The starting design was an antibody Fv directed at a bacterial nucleotidyltransferase, and it sat across a largely acidic surface of helices and a connecting loop.

Target sequence: MTKQEAVLRQMSRAVVRLGDALAQEETEFMRDSAIQRFEFTLDLAWKAVKALLQGKGIACYSPKDCFREAYQQGWIDYDEYWLEMVDLRNLTVHTYKDELARKVYAELPQCLTHLQSLLKSLEHEIQKPPSAANA

Starting design: VH: QVQLQQPGAELVRPGASVKLSCKASGYTFDRAVINWFKQRPDQGLEWIGRINPLTEITHYNQKFKDKAILTVDRSSSTAYMQLSSLTSEDSAVYYCTRSPIGTPIDDRKIYWGQGTSVTVSS VL: DVVMTQTPLSLPVSLGDQASISCRSSQTMLNRVEANQLHWYLQKPGQSPKLLIYKASERKSGVPDRFSGSGSGTDFTLKISRVEAEDLGVYFCSQKFDYTYTFGGGTKLEIK

All structures were computed, and each outcome came from comparing predicted interfaces rather than from measurement. Numbering runs sequentially along each chain, not by an antibody scheme.

CDR-H2 faced the target's helical residues E80, E84, D87, L91, K103 and E107. CDR-H3 and CDR-L3 converged on the target loop around Y78, while CDR-L1 lay against target Y71 and Y78. Each candidate was built on and compared with the reference, the best design so far.

## Candidate 1

Heavy-chain L54D with light-chain F97W was predicted to bind far worse. The CDR-H2 leucine had rested against target K103 and E107, and the CDR-L3 phenylalanine's backbone had hydrogen-bonded to target Y78. No reliable pose emerged. Aspartate may have repelled E107, but neither mutation was tested alone.

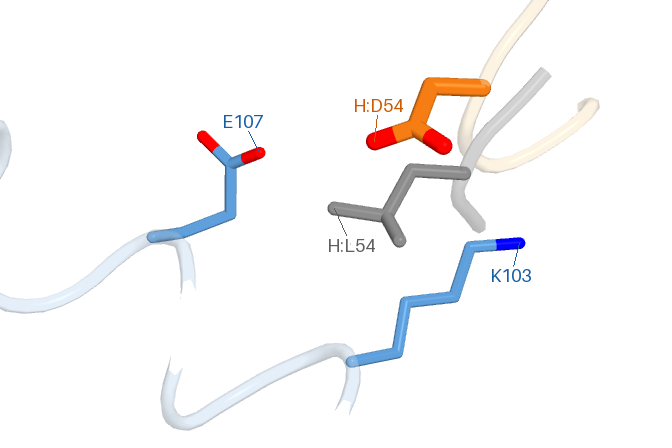
Heavy-chain L54D beside target K103 and E107, with the old side chain gray, the new one orange and target residues blue. The close-ups each come from a single predicted structure, whose polar contacts are dashed; the text counts only contacts that most of the models share.

## Candidate 2

Pairing heavy-chain L54F with light-chain N31I left predicted binding about the same. Phenylalanine kept the leucine's partners and added target A106, whereas isoleucine in CDR-L1 lost touch with target Y71. Elsewhere, light-chain R32 gained a salt bridge to target E69 while backbone hydrogen bonds to target Y78 were lost, so the changes may have cancelled.

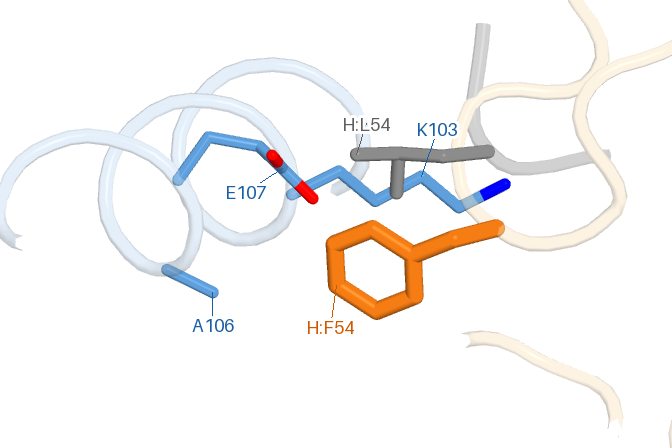
Heavy-chain L54F with target K103, A106 and E107.

## Candidate 3

Heavy-chain L54I/P104G was predicted to bind much like the reference. Isoleucine touched target K103 but no longer E107. In CDR-H3, glycine gave up proline's contact with target D77 and only grazed Y78 and D79. Neither original side chain seemed essential.

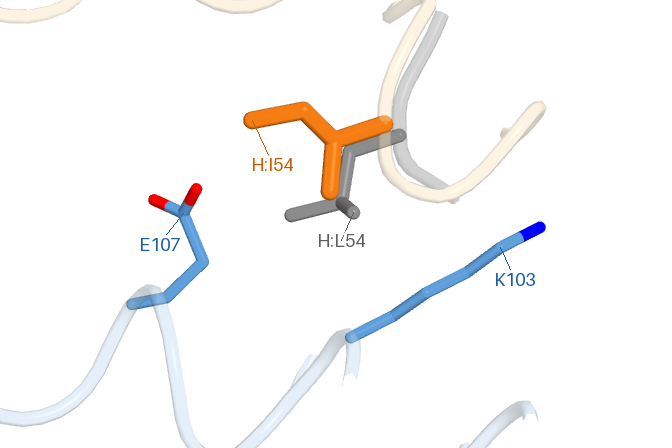
Heavy-chain L54I with target K103 and E107.

## Candidate 4

With heavy-chain H59D, the antibody was predicted to bind far worse. This CDR-H2 histidine had hydrogen-bonded to target D87, and the mutant could not be placed with confidence. Replacing a hydrogen-bond donor with a carboxylate probably set like charges against each other.

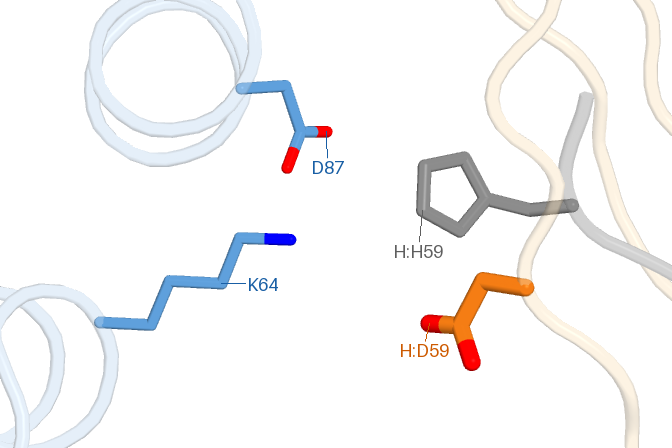
Heavy-chain H59D near target K64 and D87.

## Candidate 5

Heavy-chain L54N/I57N made predicted binding far worse. The leucine had lain against target K103 and E107, and the isoleucine against D87. With both CDR-H2 positions polar, the model found no dependable arrangement. Lost packing at position 57 was one possible cause, though this pair could not establish it.

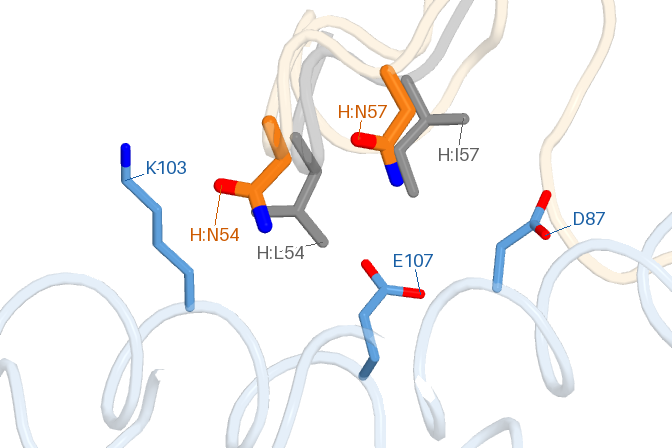
Heavy-chain L54N/I57N laid onto the reference pose, with target D87, K103 and E107.

## Candidate 6

Heavy-chain I57R was predicted to bind much worse. Arginine might seem a natural partner for target D87, which the isoleucine had touched, yet no convincing complex formed. The site probably needed compact nonpolar packing more than an opposite charge.

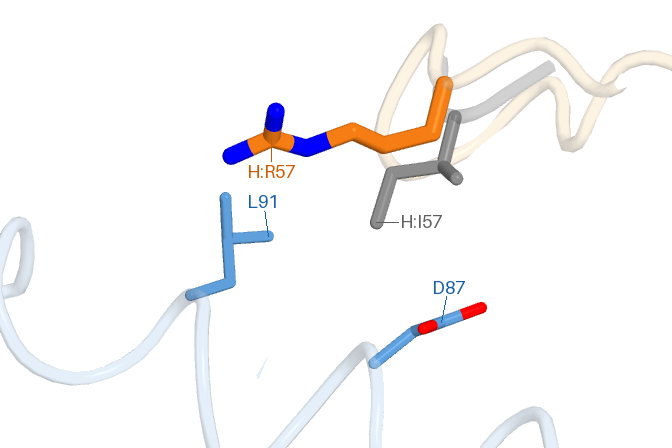
Heavy-chain I57R laid onto the reference pose, with target D87 and L91.

## Candidate 7

After heavy-chain R50W, predicted binding fell sharply. The CDR-H2 arginine had formed salt bridges with target E80 and E84, which a bulky, neutral tryptophan could not replace. The resulting pose was uncertain.

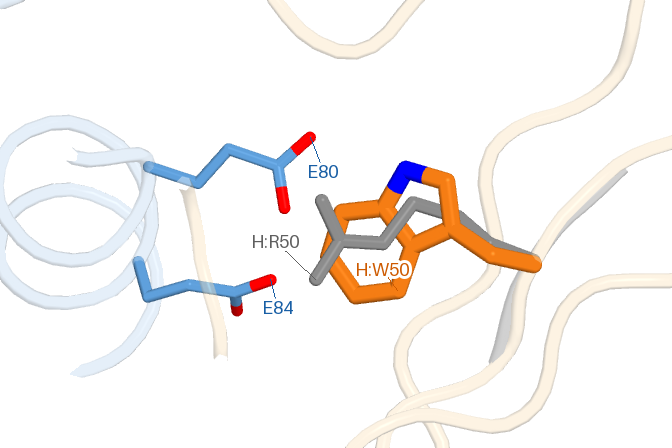
Heavy-chain R50W laid onto the reference pose, with target E80 and E84.

## Candidate 8

Light-chain Y99I was predicted to bind worse. This CDR-L3 tyrosine had leaned on target E80 and L83 and hydrogen-bonded to D87 and the backbone of L83 and E84. The mutant had no trustworthy pose, plausibly because isoleucine lacked both the broad ring and the hydroxyl.

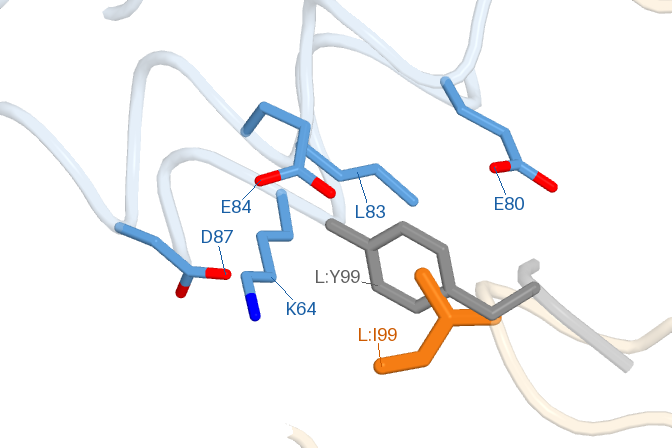
Light-chain Y99I among target E80, L83, E84 and D87.

## Candidate 9

The heavy-chain R50A mutant was predicted to bind far worse. Alanine could not pair with target E80 or E84, and the complex was again poorly defined. Since small and large neutral replacements both did badly, the missing positive charge was a likelier cause than crowding.

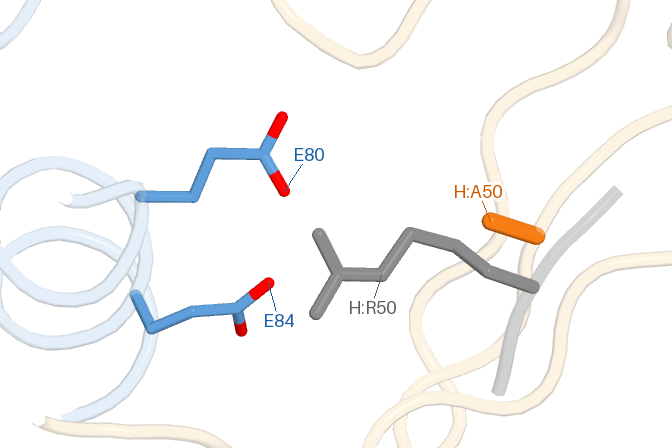
Heavy-chain R50A with target E80 and E84.

## Candidate 10

Light-chain D98Y made little difference to predicted binding. This CDR-L3 position lost its salt bridge to target R68 but kept its backbone hydrogen bond to Y78. The new ring spread over target R68, Y78, E80 and L83, perhaps compensating for the charge pair and for heavy-chain contacts lost elsewhere.

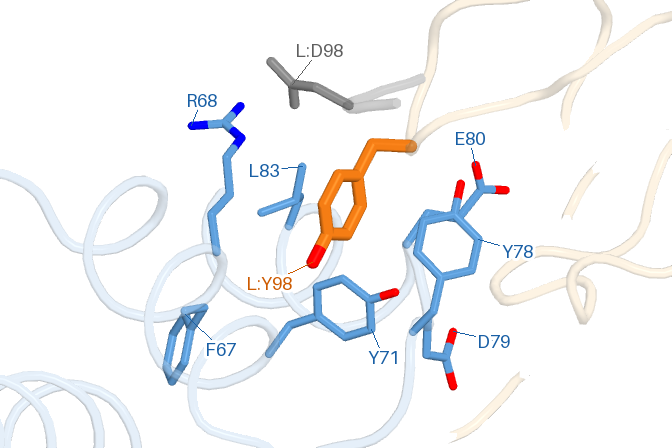
Light-chain D98Y among target R68, Y78, E80 and L83.

## Candidate 11

Together, heavy-chain G102F and light-chain N31F worsened predicted binding. In CDR-H3, glycine's backbone hydrogen bond to target Q110 gave way to packing against Y81 and Q110, and nearby heavy-chain I105 lost its backbone bond to target Y78. The light-chain phenylalanine found no lasting partner in place of target Y71. Either mutation could have been responsible.

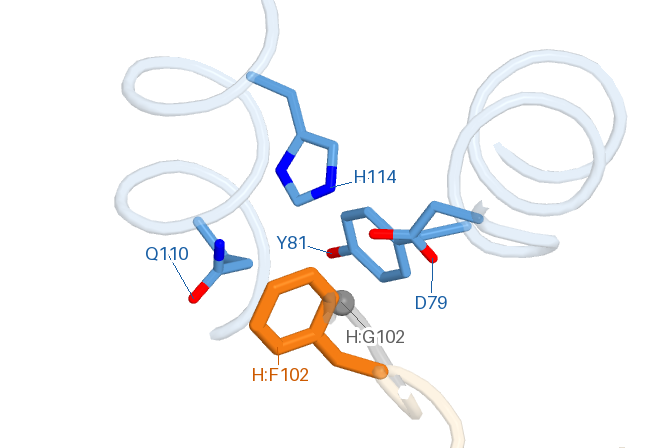
Heavy-chain G102F with target D79, Y81, Q110 and H114.

## Candidate 12

Heavy-chain I105L with light-chain D98V was predicted to bind about as well as the reference, still the starting design. Leucine preserved the backbone pairing and packing with target Y78, though not the contact with E80. Valine touched target R68 and L83 but gave up aspartate's salt bridge and backbone bond, again suggesting that this charge was dispensable.

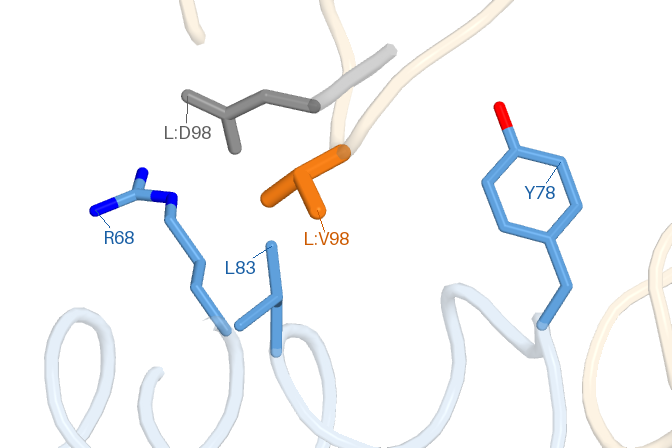
Light-chain D98V with target R68, Y78 and L83.

## Candidate 13

Heavy-chain T55V/T103S was predicted to bind far better and became the reference. In CDR-H2, exchanging a hydroxyl for a methyl shifted position 55 from target L91 to K103, whose long aliphatic stem may have suited valine. In CDR-H3, threonine had only brushed target D79 and Q110, whereas serine made a backbone hydrogen bond to D79, perhaps because it let the loop settle closer.

Light-chain E34 also gained a hydrogen bond to target Y71, while heavy-chain R31 lost its links to target E107 and Q110. The gain could not be assigned to either mutation alone.

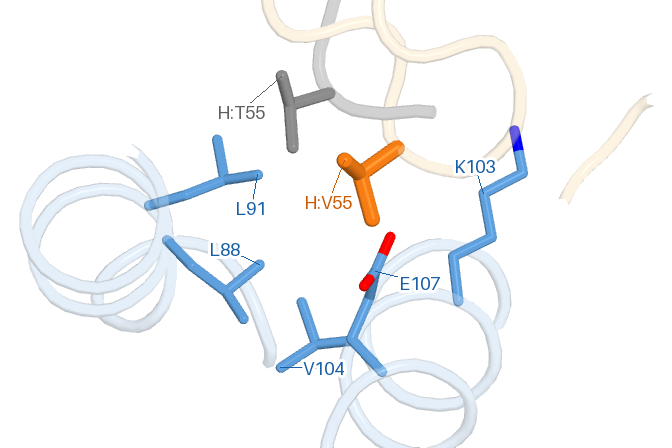
Heavy-chain T55V among target L88, L91, K103 and E107.

## Candidate 14

Adding heavy-chain G102L gave a candidate predicted to bind worse. Like phenylalanine earlier, leucine traded the backbone bond to target Q110 for packing against Y81 and Q110. Heavy-chain I105 again lost its backbone pairing with target Y78, and heavy-chain P104 left target D77. Bulk here apparently disturbed the fit of CDR-H3.

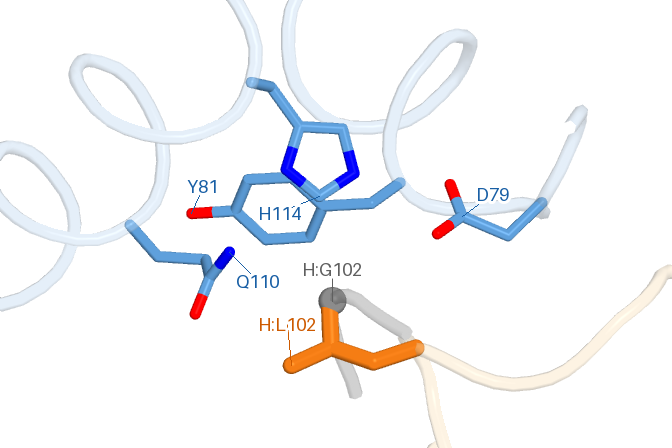
Heavy-chain G102L with target D79, Y81, Q110 and H114.

## Candidate 15

For heavy-chain I105M with light-chain Y99Q, predicted binding was far worse. Methionine kept the backbone bond to target Y78 but shifted its packing to E80. Glutamine hydrogen-bonded to target K64 and D87 and still touched L83, yet lost tyrosine's bonds to the backbone of L83 and E84. This fitted a need for tyrosine, although methionine may have contributed.

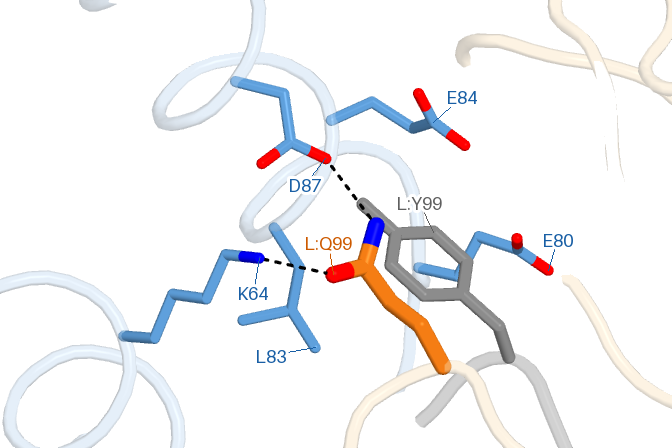
Light-chain Y99Q among target K64, L83, E84 and D87.

## Candidate 16

On its own, heavy-chain L54N was predicted to bind better, and it was carried forward. Where leucine had simply rested against the target, asparagine hydrogen-bonded to target E107 and the backbone of K103. A neutral amide can donate hydrogen bonds, unlike aspartate, which probably suited this acidic neighbourhood. In hindsight, I57N became the likelier problem in candidate 5, although the reference had since changed.

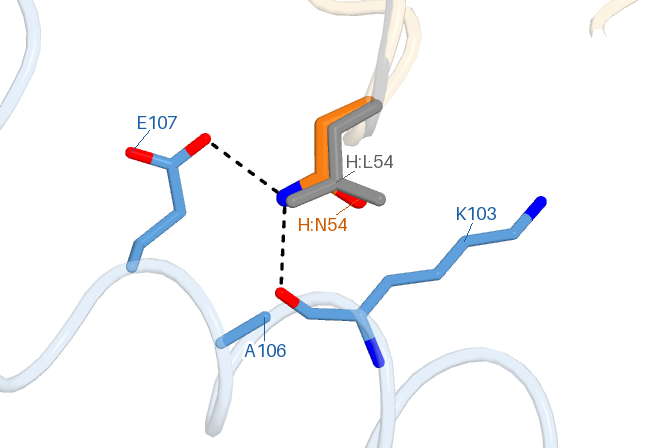
Heavy-chain L54N with target K103, A106 and E107.

## Candidate 17

Light-chain Q37W was predicted to bind better and was kept. In CDR-L1, tryptophan retained glutamine's contact with target Y78 and added a hydrogen bond to Y71. An indole offers both a flat face and a donor, a plausible match for these tyrosines. The gain came despite lost salt bridges between heavy-chain R50 and target E84, and between light-chain K96 and target E80.

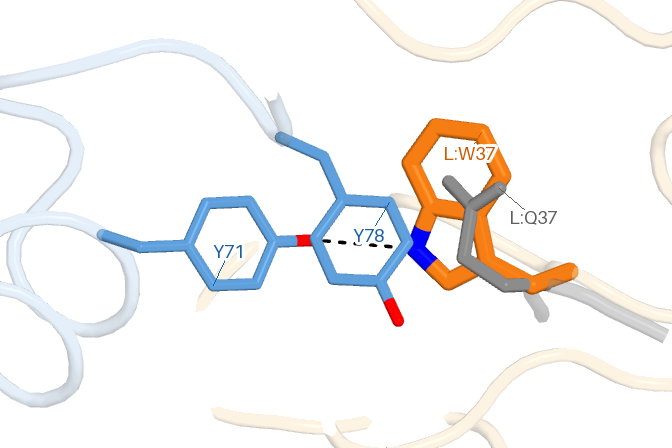
Light-chain Q37W with target Y71 and Y78.

## The resulting design

The best design carried heavy-chain L54N/T55V/T103S and light-chain Q37W, and was predicted to bind far better than the start, with a confidently modelled interface.

Final design: VH: QVQLQQPGAELVRPGASVKLSCKASGYTFDRAVINWFKQRPDQGLEWIGRINPNVEITHYNQKFKDKAILTVDRSSSTAYMQLSSLTSEDSAVYYCTRSPIGSPIDDRKIYWGQGTSVTVSS VL: DVVMTQTPLSLPVSLGDQASISCRSSQTMLNRVEANWLHWYLQKPGQSPKLLIYKASERKSGVPDRFSGSGSGTDFTLKISRVEAEDLGVYFCSQKFDYTYTFGGGTKLEIK

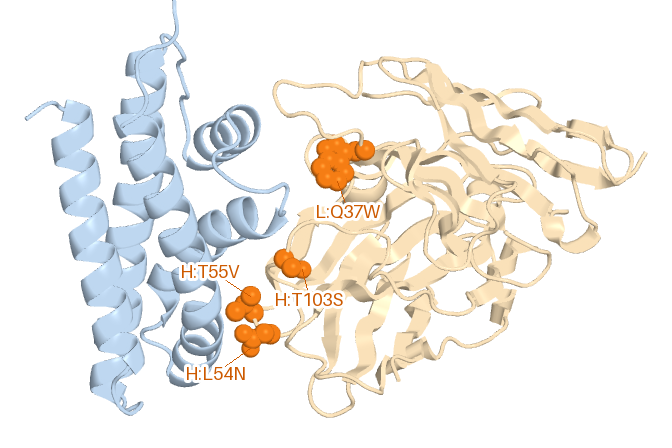
The whole final complex, with the target pale blue, the binder pale orange and side chains that differ from the start as orange spheres.

## What this target wants

Against the acidic helices, the predictions favored a positive charge at heavy-chain R50 facing target E80, a hydrogen-bond donor at heavy-chain H59 facing target D87, and a neutral amide at heavy-chain 54 beside target E107. They also favored compact, nonpolar isoleucine at heavy-chain 57. Valine at heavy-chain 55 and serine at 103 were supported only as a pair.

Around the target's Y78 loop, they favored backbone hydrogen bonding from CDR-H3, with glycine at heavy-chain 102, and aromatic side chains at light-chain W37 and Y99. Light-chain 98 tolerated uncharged replacements.

The predictions argued against removing the charge at heavy-chain 50, or placing an acid at 59, arginine at 57 or bulk at 102 of that chain, and against giving up the ring at light-chain 99.